# Antibody mutations at the interface with TM1040_0696

The target is TM1040_0696, a UPF0235 protein from Rhodobacterales. Its binding site spans strands, loops and helices, mixing charged and hydrophobic side chains.

Target sequence: MAKPKARDLADLRDLAQPGAQIAVRVTPKAAQNAVLRKRDEIKVLVTTVPEGGKANADVVALLSRALGVSPSRLTLLRGATSRDKVFLVTAP

Starting antibody Fv: VH: QITLKESGPTLVKPTQTLTLTCTFSGFSLTTPGLGVSWIRQPPGKALEWLASISSSDKKDYNPSLKSRLTVTKDTSKNQVVLTMTNMDPVDTATYYCARESFMEFDYWGQGTLVTVSS VL: DIQMTQSPSSLSTSVGDRVTITCRASQDIFESLAWYQQKPGKAPKLLIYDASTLHSGVASRFSGSGSGTDFTFTISSLQPEDVATYFCQQGYGTSDTFGQGTKLEIK

A model of the two together, with the target as the first chain:
């Protein structure tokens, strides 16, 4: 996955507490990779086709960058095959 | 079944403060990722967003009106309240409350017409 | 503030015709665009969100496309019940803004 531009990556560092659950809406086949934030809503845009583990890996890569945590600290709790996903932020 | 309903005065005089209440059911502002927004529409004109309040109590206001607007919520009563100060005849409009979600404004109240005149 | 410029402002066409309405954002809003239908005396009804996703229960003749700044709303075959005003709305910024609307009539 190409590295997103800084302007395409919302600052989510305030949410990066261990034990936090981060609900996101995924938009696959987007024109560009991005993380968008509007009040409580977090949208993750990926250029990847919606099927297969590649799309989920791209979501983890984008979300971890926005949170300022390593990708290994994000565990998918719900929504493996859904656009509505919940991730757990684990301890370092 | 999700419903929203606006209540409050339908006639106010110039300079008065308008207070509108949105009472909703079928969802709660304890659910993450939801919010309630206020949108108005002058007769025959475009929709204008006024304010939003989210489940986490995050608030945003239309920048051109921010000094006149306050939005609050009472989660236990399923209510959101809009206060708009210094009303003027140009503020005559139908005022809507709507649920905000990832789908934008997916459910709307029926609206209430507020007329501002002496 | 993100300005939404919608065109045309009004449109008169025949049942069965293809209808196209456009919306332009003053800056990149990604796919954060919705389309609403509003009939006289009624609240707006959400038709499309995320530029191209149909809301539940919306007829398949409605569609949307675009990303970035240029967006298109299409009715593939106009029906009599589609007479309404249509609005676009950006949901990217903390301020939500609407296009000025397109009044659709049947001639």
């Amino acid at each position: 996955m190409a590295k997103p531009k800084a302007r395409d990556l919302a600052d989510l560092r305030d949410l990066a507490q261990p034990g936090a659950q981060i609900a996101v809406r995924v938009t696959p086949k987007a024109a560009q990779n991005a993380v968008l934030r509007k009040r409580d809503e977090i949208k993750v845009l990926v250029t990847t086709v919606p099927e297969g583990g590649k799309a989920n890996a791209d979501v983890v890569a984008l979300l971890s960058r926005a949170l300022g945590v390593s990708p290994s600290r994000l565990t998918l709790l719900r929504g493996a095959t859904s656009r509505d996903k919940v991730f757990l932020v684990t301890a370092p | 079944q999700i419903t929203l309903k606006e209540s409050g005065p339908t006639l106010v005089k110039p300079t008065q403060t308008l207070t509108l209440t949105c009472t909703f059911s079928g969802f709660s502002l304890t659910t993450p990722g939801l919010g309630v927004s206020w949108i108005r529409q002058p007769p025959g004109k475009a929709l204008e967003w006024l304010a939003s309040i989210s489940s986490s109590d995050k608030k945003d206001y239309n920048p051109s009106l921010k000094s006149r607007l306050t939005v609050t919520k009472d989660t236990s009563k399923n209510q959101v309240v809009l206060t708009m100060t210094n009303m003027d005849p140009v503020d005559t409009a139908t005022y809507y409350c709507a649920r905000e979600s990832f789908m934008e404004f997916d459910y709307w109240g029926q609206g209430t017409l507020v007329t501002v005149s002496s | 503030d993100i300005q939404m410029t919608q065109s045309p402002s009004s449109l008169s066409t025949s049942v069965g015709d293809r209808v196209t309405i456009t919306c332009r954002a003053s800056q990149d809003i990604f796919e954060s665009l919705a389309w609403y239908q509003q009939k006289p005396g009624k609240a707006p009804k959400l038709l499309i969100y995320d530029a191209s996703t149909l809301h539940s229960g919306v007829a398949s003749r409605f569609s949307g496309s675009g990303s970035g700044t240029d967006f298109t709303f299409t009715i593939s075959s106009l029906q009599p019940e589609d007479v309404a005003t249509y609005f676009c709305q950006q949901g990217y910024g903390t301020s939500d803004t609407f296009g000025q609307g397109t009044k659709l009539e049947i001639k």

All structures and outcomes here are computed predictions, with no measured affinities behind them. Binder residues are marked HC (heavy chain) or LC (light chain), and unmarked residues are the target's. Numbering is sequential along each chain. Each mutant is compared with the parent, the best design so far.

## HC E100->K

HC E100 forms a salt bridge with R39 and lies near E41. Would lysine loosen the binder's grip?

Yes, the predicted grip loosens. The lysine sits close to K38, so repulsion between positive charges is the likely cause.

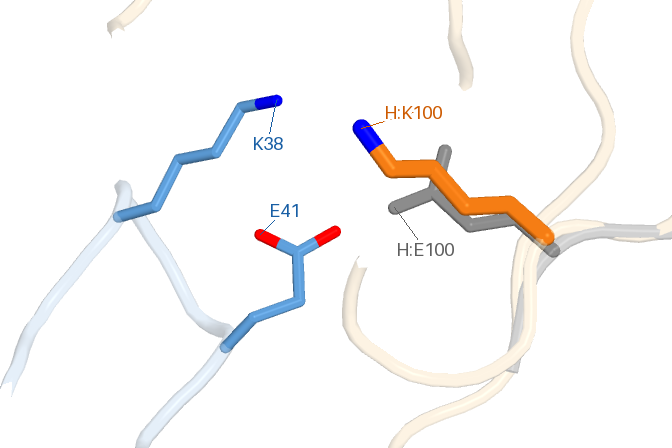
HC E100->K near K38 and E41, with the parent overlaid on the new pose (old side chain gray, new orange, target residues blue). The close-ups each come from a single predicted structure, whose polar contacts are dashed; the text goes by what most predictions agree on, which may be fewer bonds.

## HC E100->T

Threonine replaces the same R39-bridging glutamate. How does this mutant stack up against the parent?

Predicted binding is roughly level. Threonine only grazes R39 and E41, suggesting that this position can spare its negative charge more easily than accept a positive one.

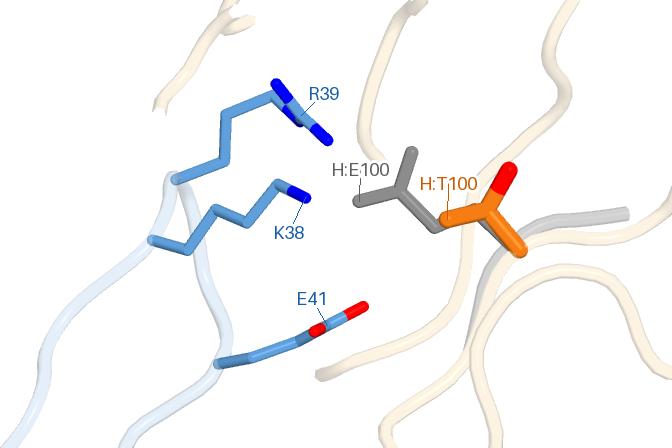
HC E100->T with K38, R39 and E41.

## HC S54->N and LC Y92->N

HC S54 touches R39 and hydrogen-bonds to D40, while LC Y92 rests against L36. Could two asparagines boost binding?

No, predicted binding falls sharply, and no reliable pose emerges. Losing the aromatic cover over L36 may matter, but the two mutations' effects cannot be separated.

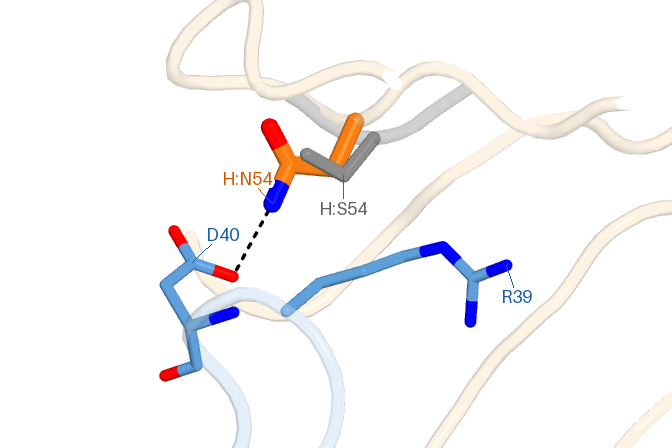
HC S54->N with R39 and D40.

## HC F102->Y and LC D50->W

HC F102 lies against R25 and E41, and LC D50 forms a salt bridge with K43. Is affinity likely to rise or fall with tyrosine and tryptophan in their places?

It is predicted to fall steeply. The binder cannot be placed with confidence, so contacts offer no explanation, though replacing an acid with a bulky ring beside K43 is a plausible cost.

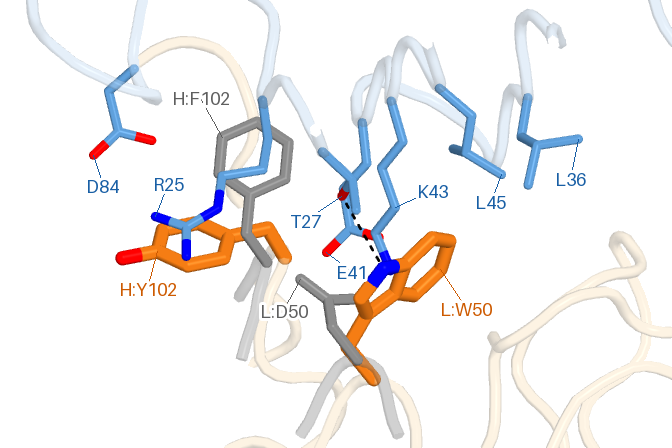
HC F102->Y and LC D50->W with R25, E41, K43 and neighbors.

## HC S54->H

HC S54 contacts R39 and D40. Does histidine make a better binder?

No, predicted binding is about the same. Histidine hydrogen-bonds to R39 and touches R39, D40 and E41, apparently trading one polar contact for another.

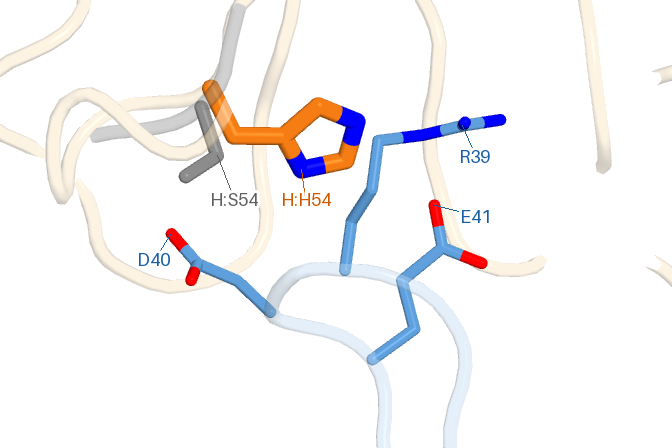
HC S54->H with R39, D40 and E41.

## LC D50->Y

LC D50 pairs with K43. Would the binder lose grip with tyrosine there?

Yes, its modelled grip loosens greatly. Tyrosine hydrogen-bonds to T27 and leans on K43, but the salt bridge goes, as does LC Y49's hydrogen bond to R25. Neutral contacts seem a poor substitute for charge pairing here.

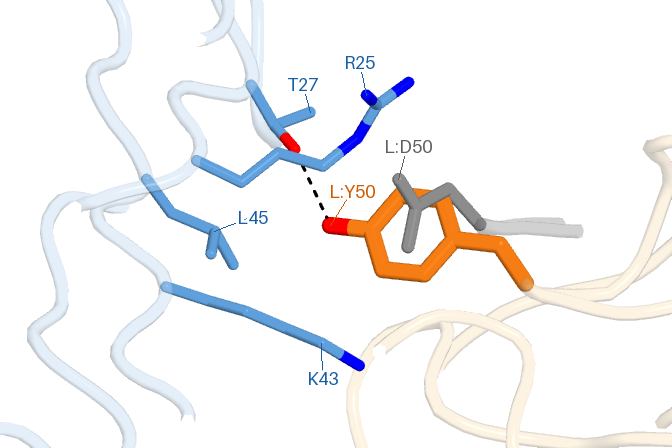
LC D50->Y with R25, T27, K43 and L45.

## LC E31->D

LC E31 touches A30 and hydrogen-bonds to the backbone of A31. How does the shorter acid compare?

It is about level in predicted binding. Aspartate gives up those contacts to pair with K43, while HC E104 loses its own bridge to that lysine, so gains and losses may cancel.

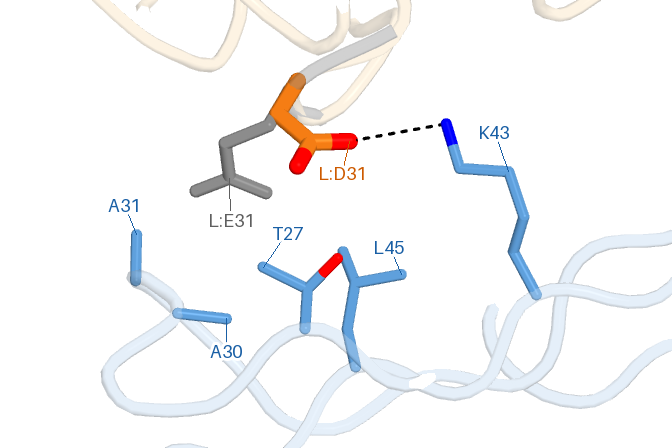
LC E31->D with A30, A31, K43 and neighbors.

## HC S56->F and LC F30->V

HC S56 hydrogen-bonds to D40, and LC F30 nestles among D8, Q32, A34, L36 and L45. Could phenylalanine and valine, respectively, strengthen binding?

No, binding is expected to stay level. HC F56 rests on D40 and keeps the backbone hydrogen bond, while LC V30 reaches only Q32. New hydrogen bonds from LC D28 to R7, and from LC Y92 to R7 and D8, may offset the lost packing.

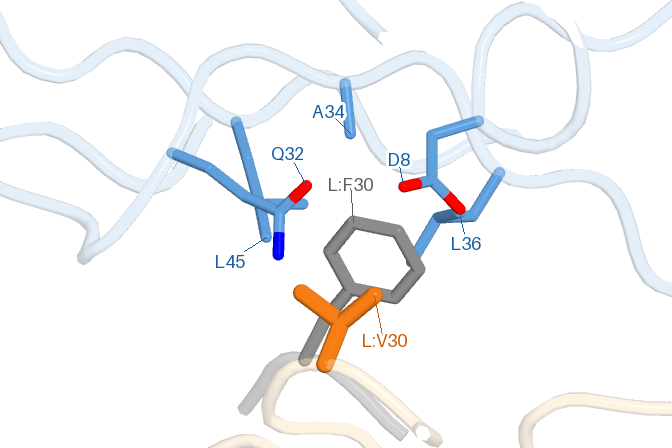
LC F30->V with D8, Q32, A34, L36 and L45.

## LC E31->W

LC E31 meets the target loop at A30 and A31. Is a tryptophan mutant likely to gain or lose affinity?

A large loss is predicted. No dependable pose shows why, but the ring may be too big to sit against this loop.

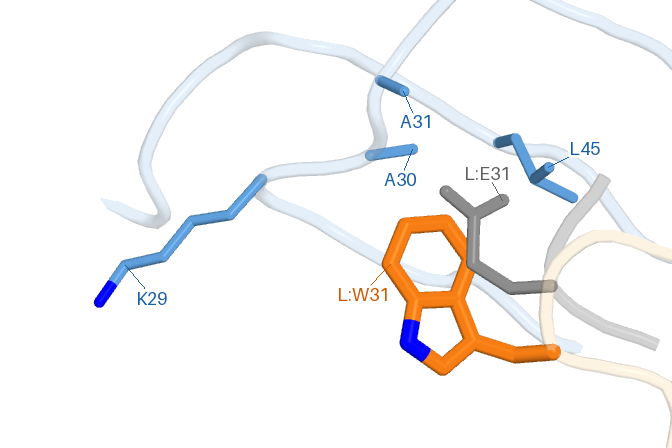
LC E31->W with K29, A30, A31 and L45.

## LC Y92->F

LC Y92 covers L36. Does removing its hydroxyl improve the binder?

No, computed binding hardly changes. Phenylalanine still covers L36, suggesting that the ring supplies the useful contact.

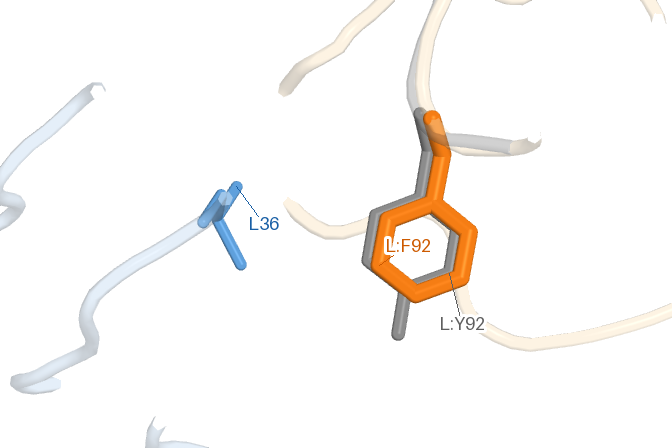
LC Y92->F with L36.

## HC S56->Y

HC S56 hydrogen-bonds to D40 through both backbone and side chain. Would tyrosine weaken the grip?

No, the predicted grip holds. The backbone bond survives and the ring settles against D40, so the serine hydroxyl appears dispensable.

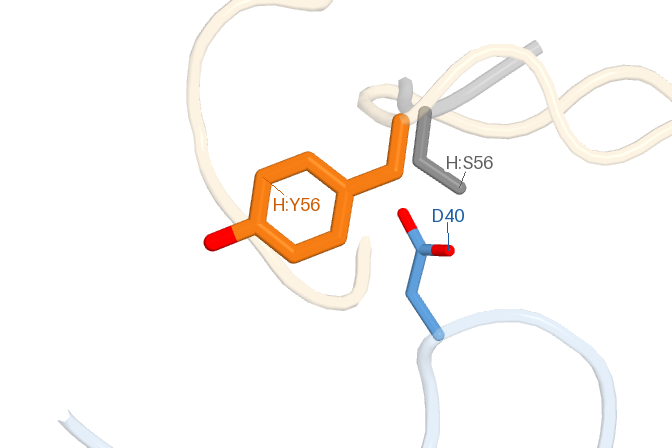
HC S56->Y with D40.

## LC F30->Y

LC F30 contacts D8, Q32, A34, L36 and L45. How does tyrosine measure up?

It comes out ahead in predicted binding, and this mutant becomes the parent. The ring keeps all those contacts and the hydroxyl adds a hydrogen bond to D8, which probably explains the gain.

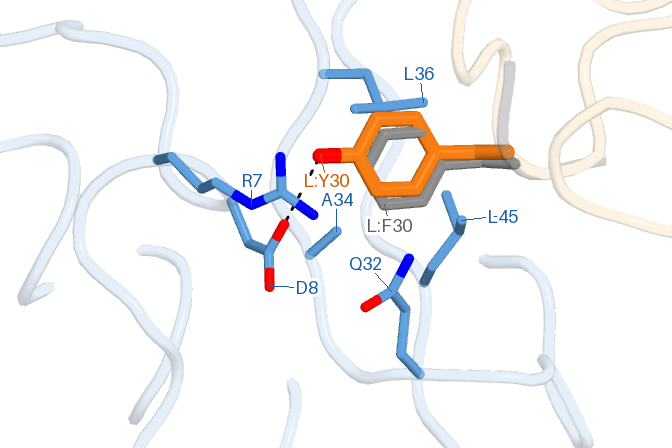
LC F30->Y with R7, D8, Q32, A34, L36 and L45.

## LC E31->F and LC D50->H

In this parent, LC E31 hydrogen-bonds to the A31 backbone, and LC D50 pairs with K43 and R83. Could phenylalanine and histidine raise affinity?

No, computed affinity drops sharply, and the pose is uncertain. Replacing both acids with rings probably suits this basic surface poorly, though neither mutation can be singled out.

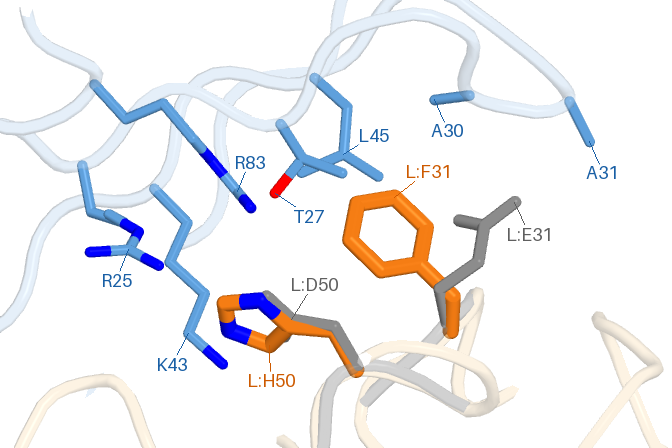
LC E31->F and LC D50->H overlaid on the parent's pose, near A30, A31, K43 and R83.

## HC E104->D and LC G93->S

HC E104 forms salt bridges with K38 and K43, while LC G93 just brushes K38. Should aspartate and serine gain or lose affinity?

They are predicted to gain it, and both are carried forward. HC D104 pairs with R25 and K43, and the LC S93 backbone hydrogen-bonds to K38. HC E100 picks up a bridge to K38, although LC D96 loses one to R39. The rearranged charge pairs may fit better, but the credit belongs to the two mutations together.

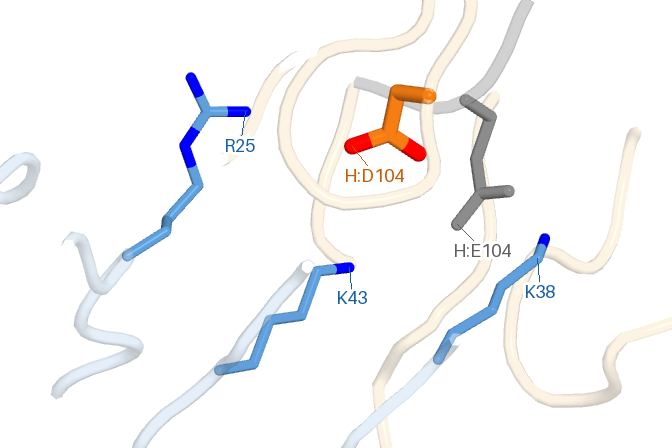
HC E104->D with R25, K38 and K43.

## LC S32->M

LC S32 scarcely reaches L36 and K43. Does methionine make a better binder?

No, predicted binding is much the same. Methionine fits against L36, K43 and L45, and the contacts do not explain why this brings no gain.

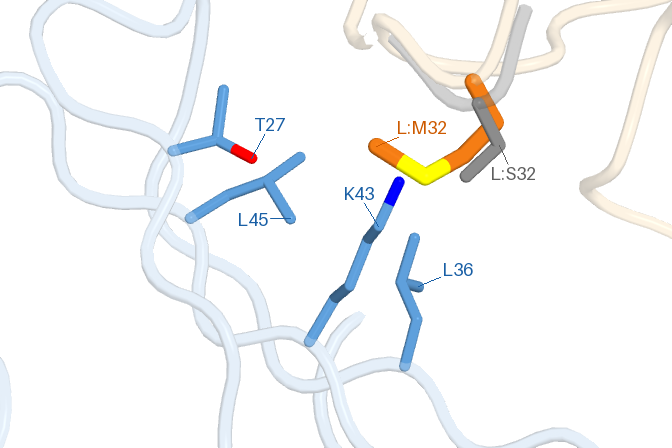
LC S32->M with T27, L36, K43 and L45.

## HC M103->K and LC T53->W

HC M103 lies among L36, R37, K38, E41 and K43, and LC T53 hydrogen-bonds to R83. Would lysine and tryptophan cost the binder some grip?

Yes, the modelled grip loosens. HC K103 leaves that niche and only skims R25, while LC W53 touches P28 and R83 without the hydrogen bond. Lysine probably fits badly among basic neighbors, but either mutation could contribute.

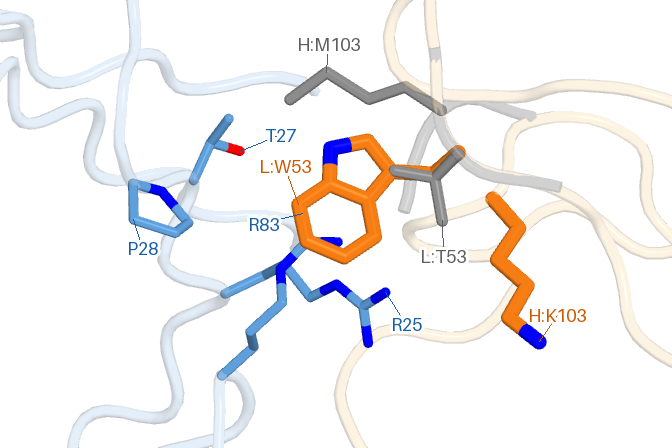
HC M103->K and LC T53->W near R25, T27, P28 and R83, with the parent overlaid on the new pose.

## HC M103->F and LC D96->Y

HC M103 fills that same niche, and LC D96 forms a salt bridge with K38. How do phenylalanine and tyrosine stack up against the parent?

They fall behind in predicted binding. HC F103 keeps methionine's contacts, and LC Y96 touches K38 and hydrogen-bonds to R39. However, K38 loses its bridges to both LC D96 and HC E100, a plausible cause, though neither mutation is tested alone.

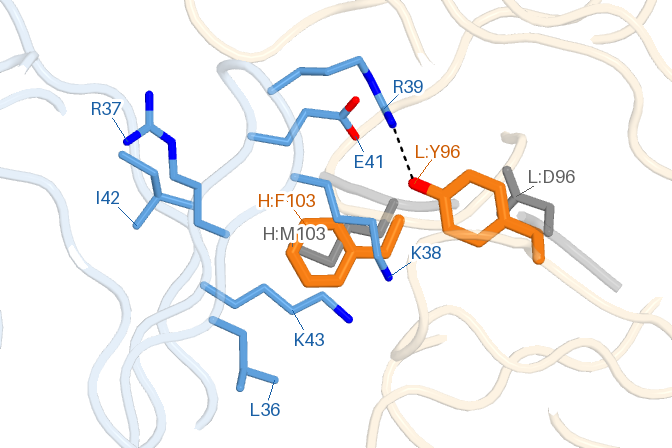
HC M103->F and LC D96->Y with L36, K38, R39, E41 and neighbors.

## The overall best design

Which design leads the series? The one carrying LC F30->Y, HC E104->D and LC G93->S has a confidently modelled interface and is predicted to bind far better than the start.

Its sequence: VH: QITLKESGPTLVKPTQTLTLTCTFSGFSLTTPGLGVSWIRQPPGKALEWLASISSSDKKDYNPSLKSRLTVTKDTSKNQVVLTMTNMDPVDTATYYCARESFMDFDYWGQGTLVTVSS VL: DIQMTQSPSSLSTSVGDRVTITCRASQDIYESLAWYQQKPGKAPKLLIYDASTLHSGVASRFSGSGSGTDFTFTISSLQPEDVATYFCQQGYSTSDTFGQGTKLEIK

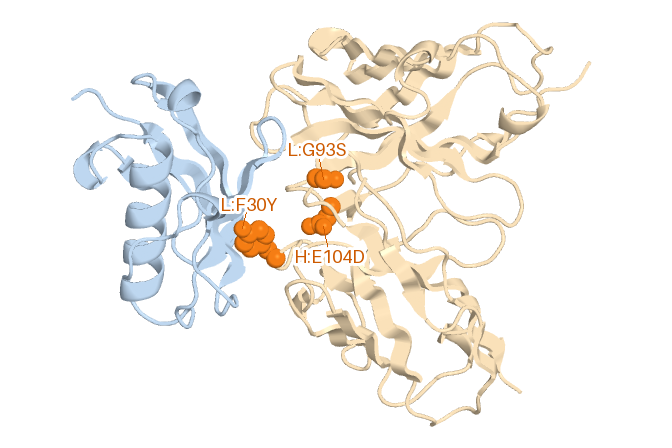
The whole final complex, target pale blue and binder pale orange, with side chains that differ from the start as orange spheres.

## What does this target want from a binder?

The predictions favor acids facing its basic residues: LC D50 at K43, HC D104 at R25 and K43, LC D96 at K38, and HC D60 at R39. HC E100 bridges K38 and R39, though threonine is tolerated there in the starting design.

For packing, they favor tyrosine at LC 30, covering A34, L36 and L45 while bonding to D8, and either tyrosine or phenylalanine at LC 92 over L36. HC F102 and HC M103 lie against the target's strands and add backbone hydrogen bonds. LC S93, favored together with HC D104, bonds to K38 through its backbone. Near D40, HC 54 accepts histidine and HC 56 accepts aromatics, without predicted gain.

The predictions argue against lysine at HC 100 and bulky rings in place of the acids at LC 31 and LC 50. On the weaker evidence of paired mutations, they also discourage lysine at HC 103, losing the ring at LC 92, and losing the acid at LC 96.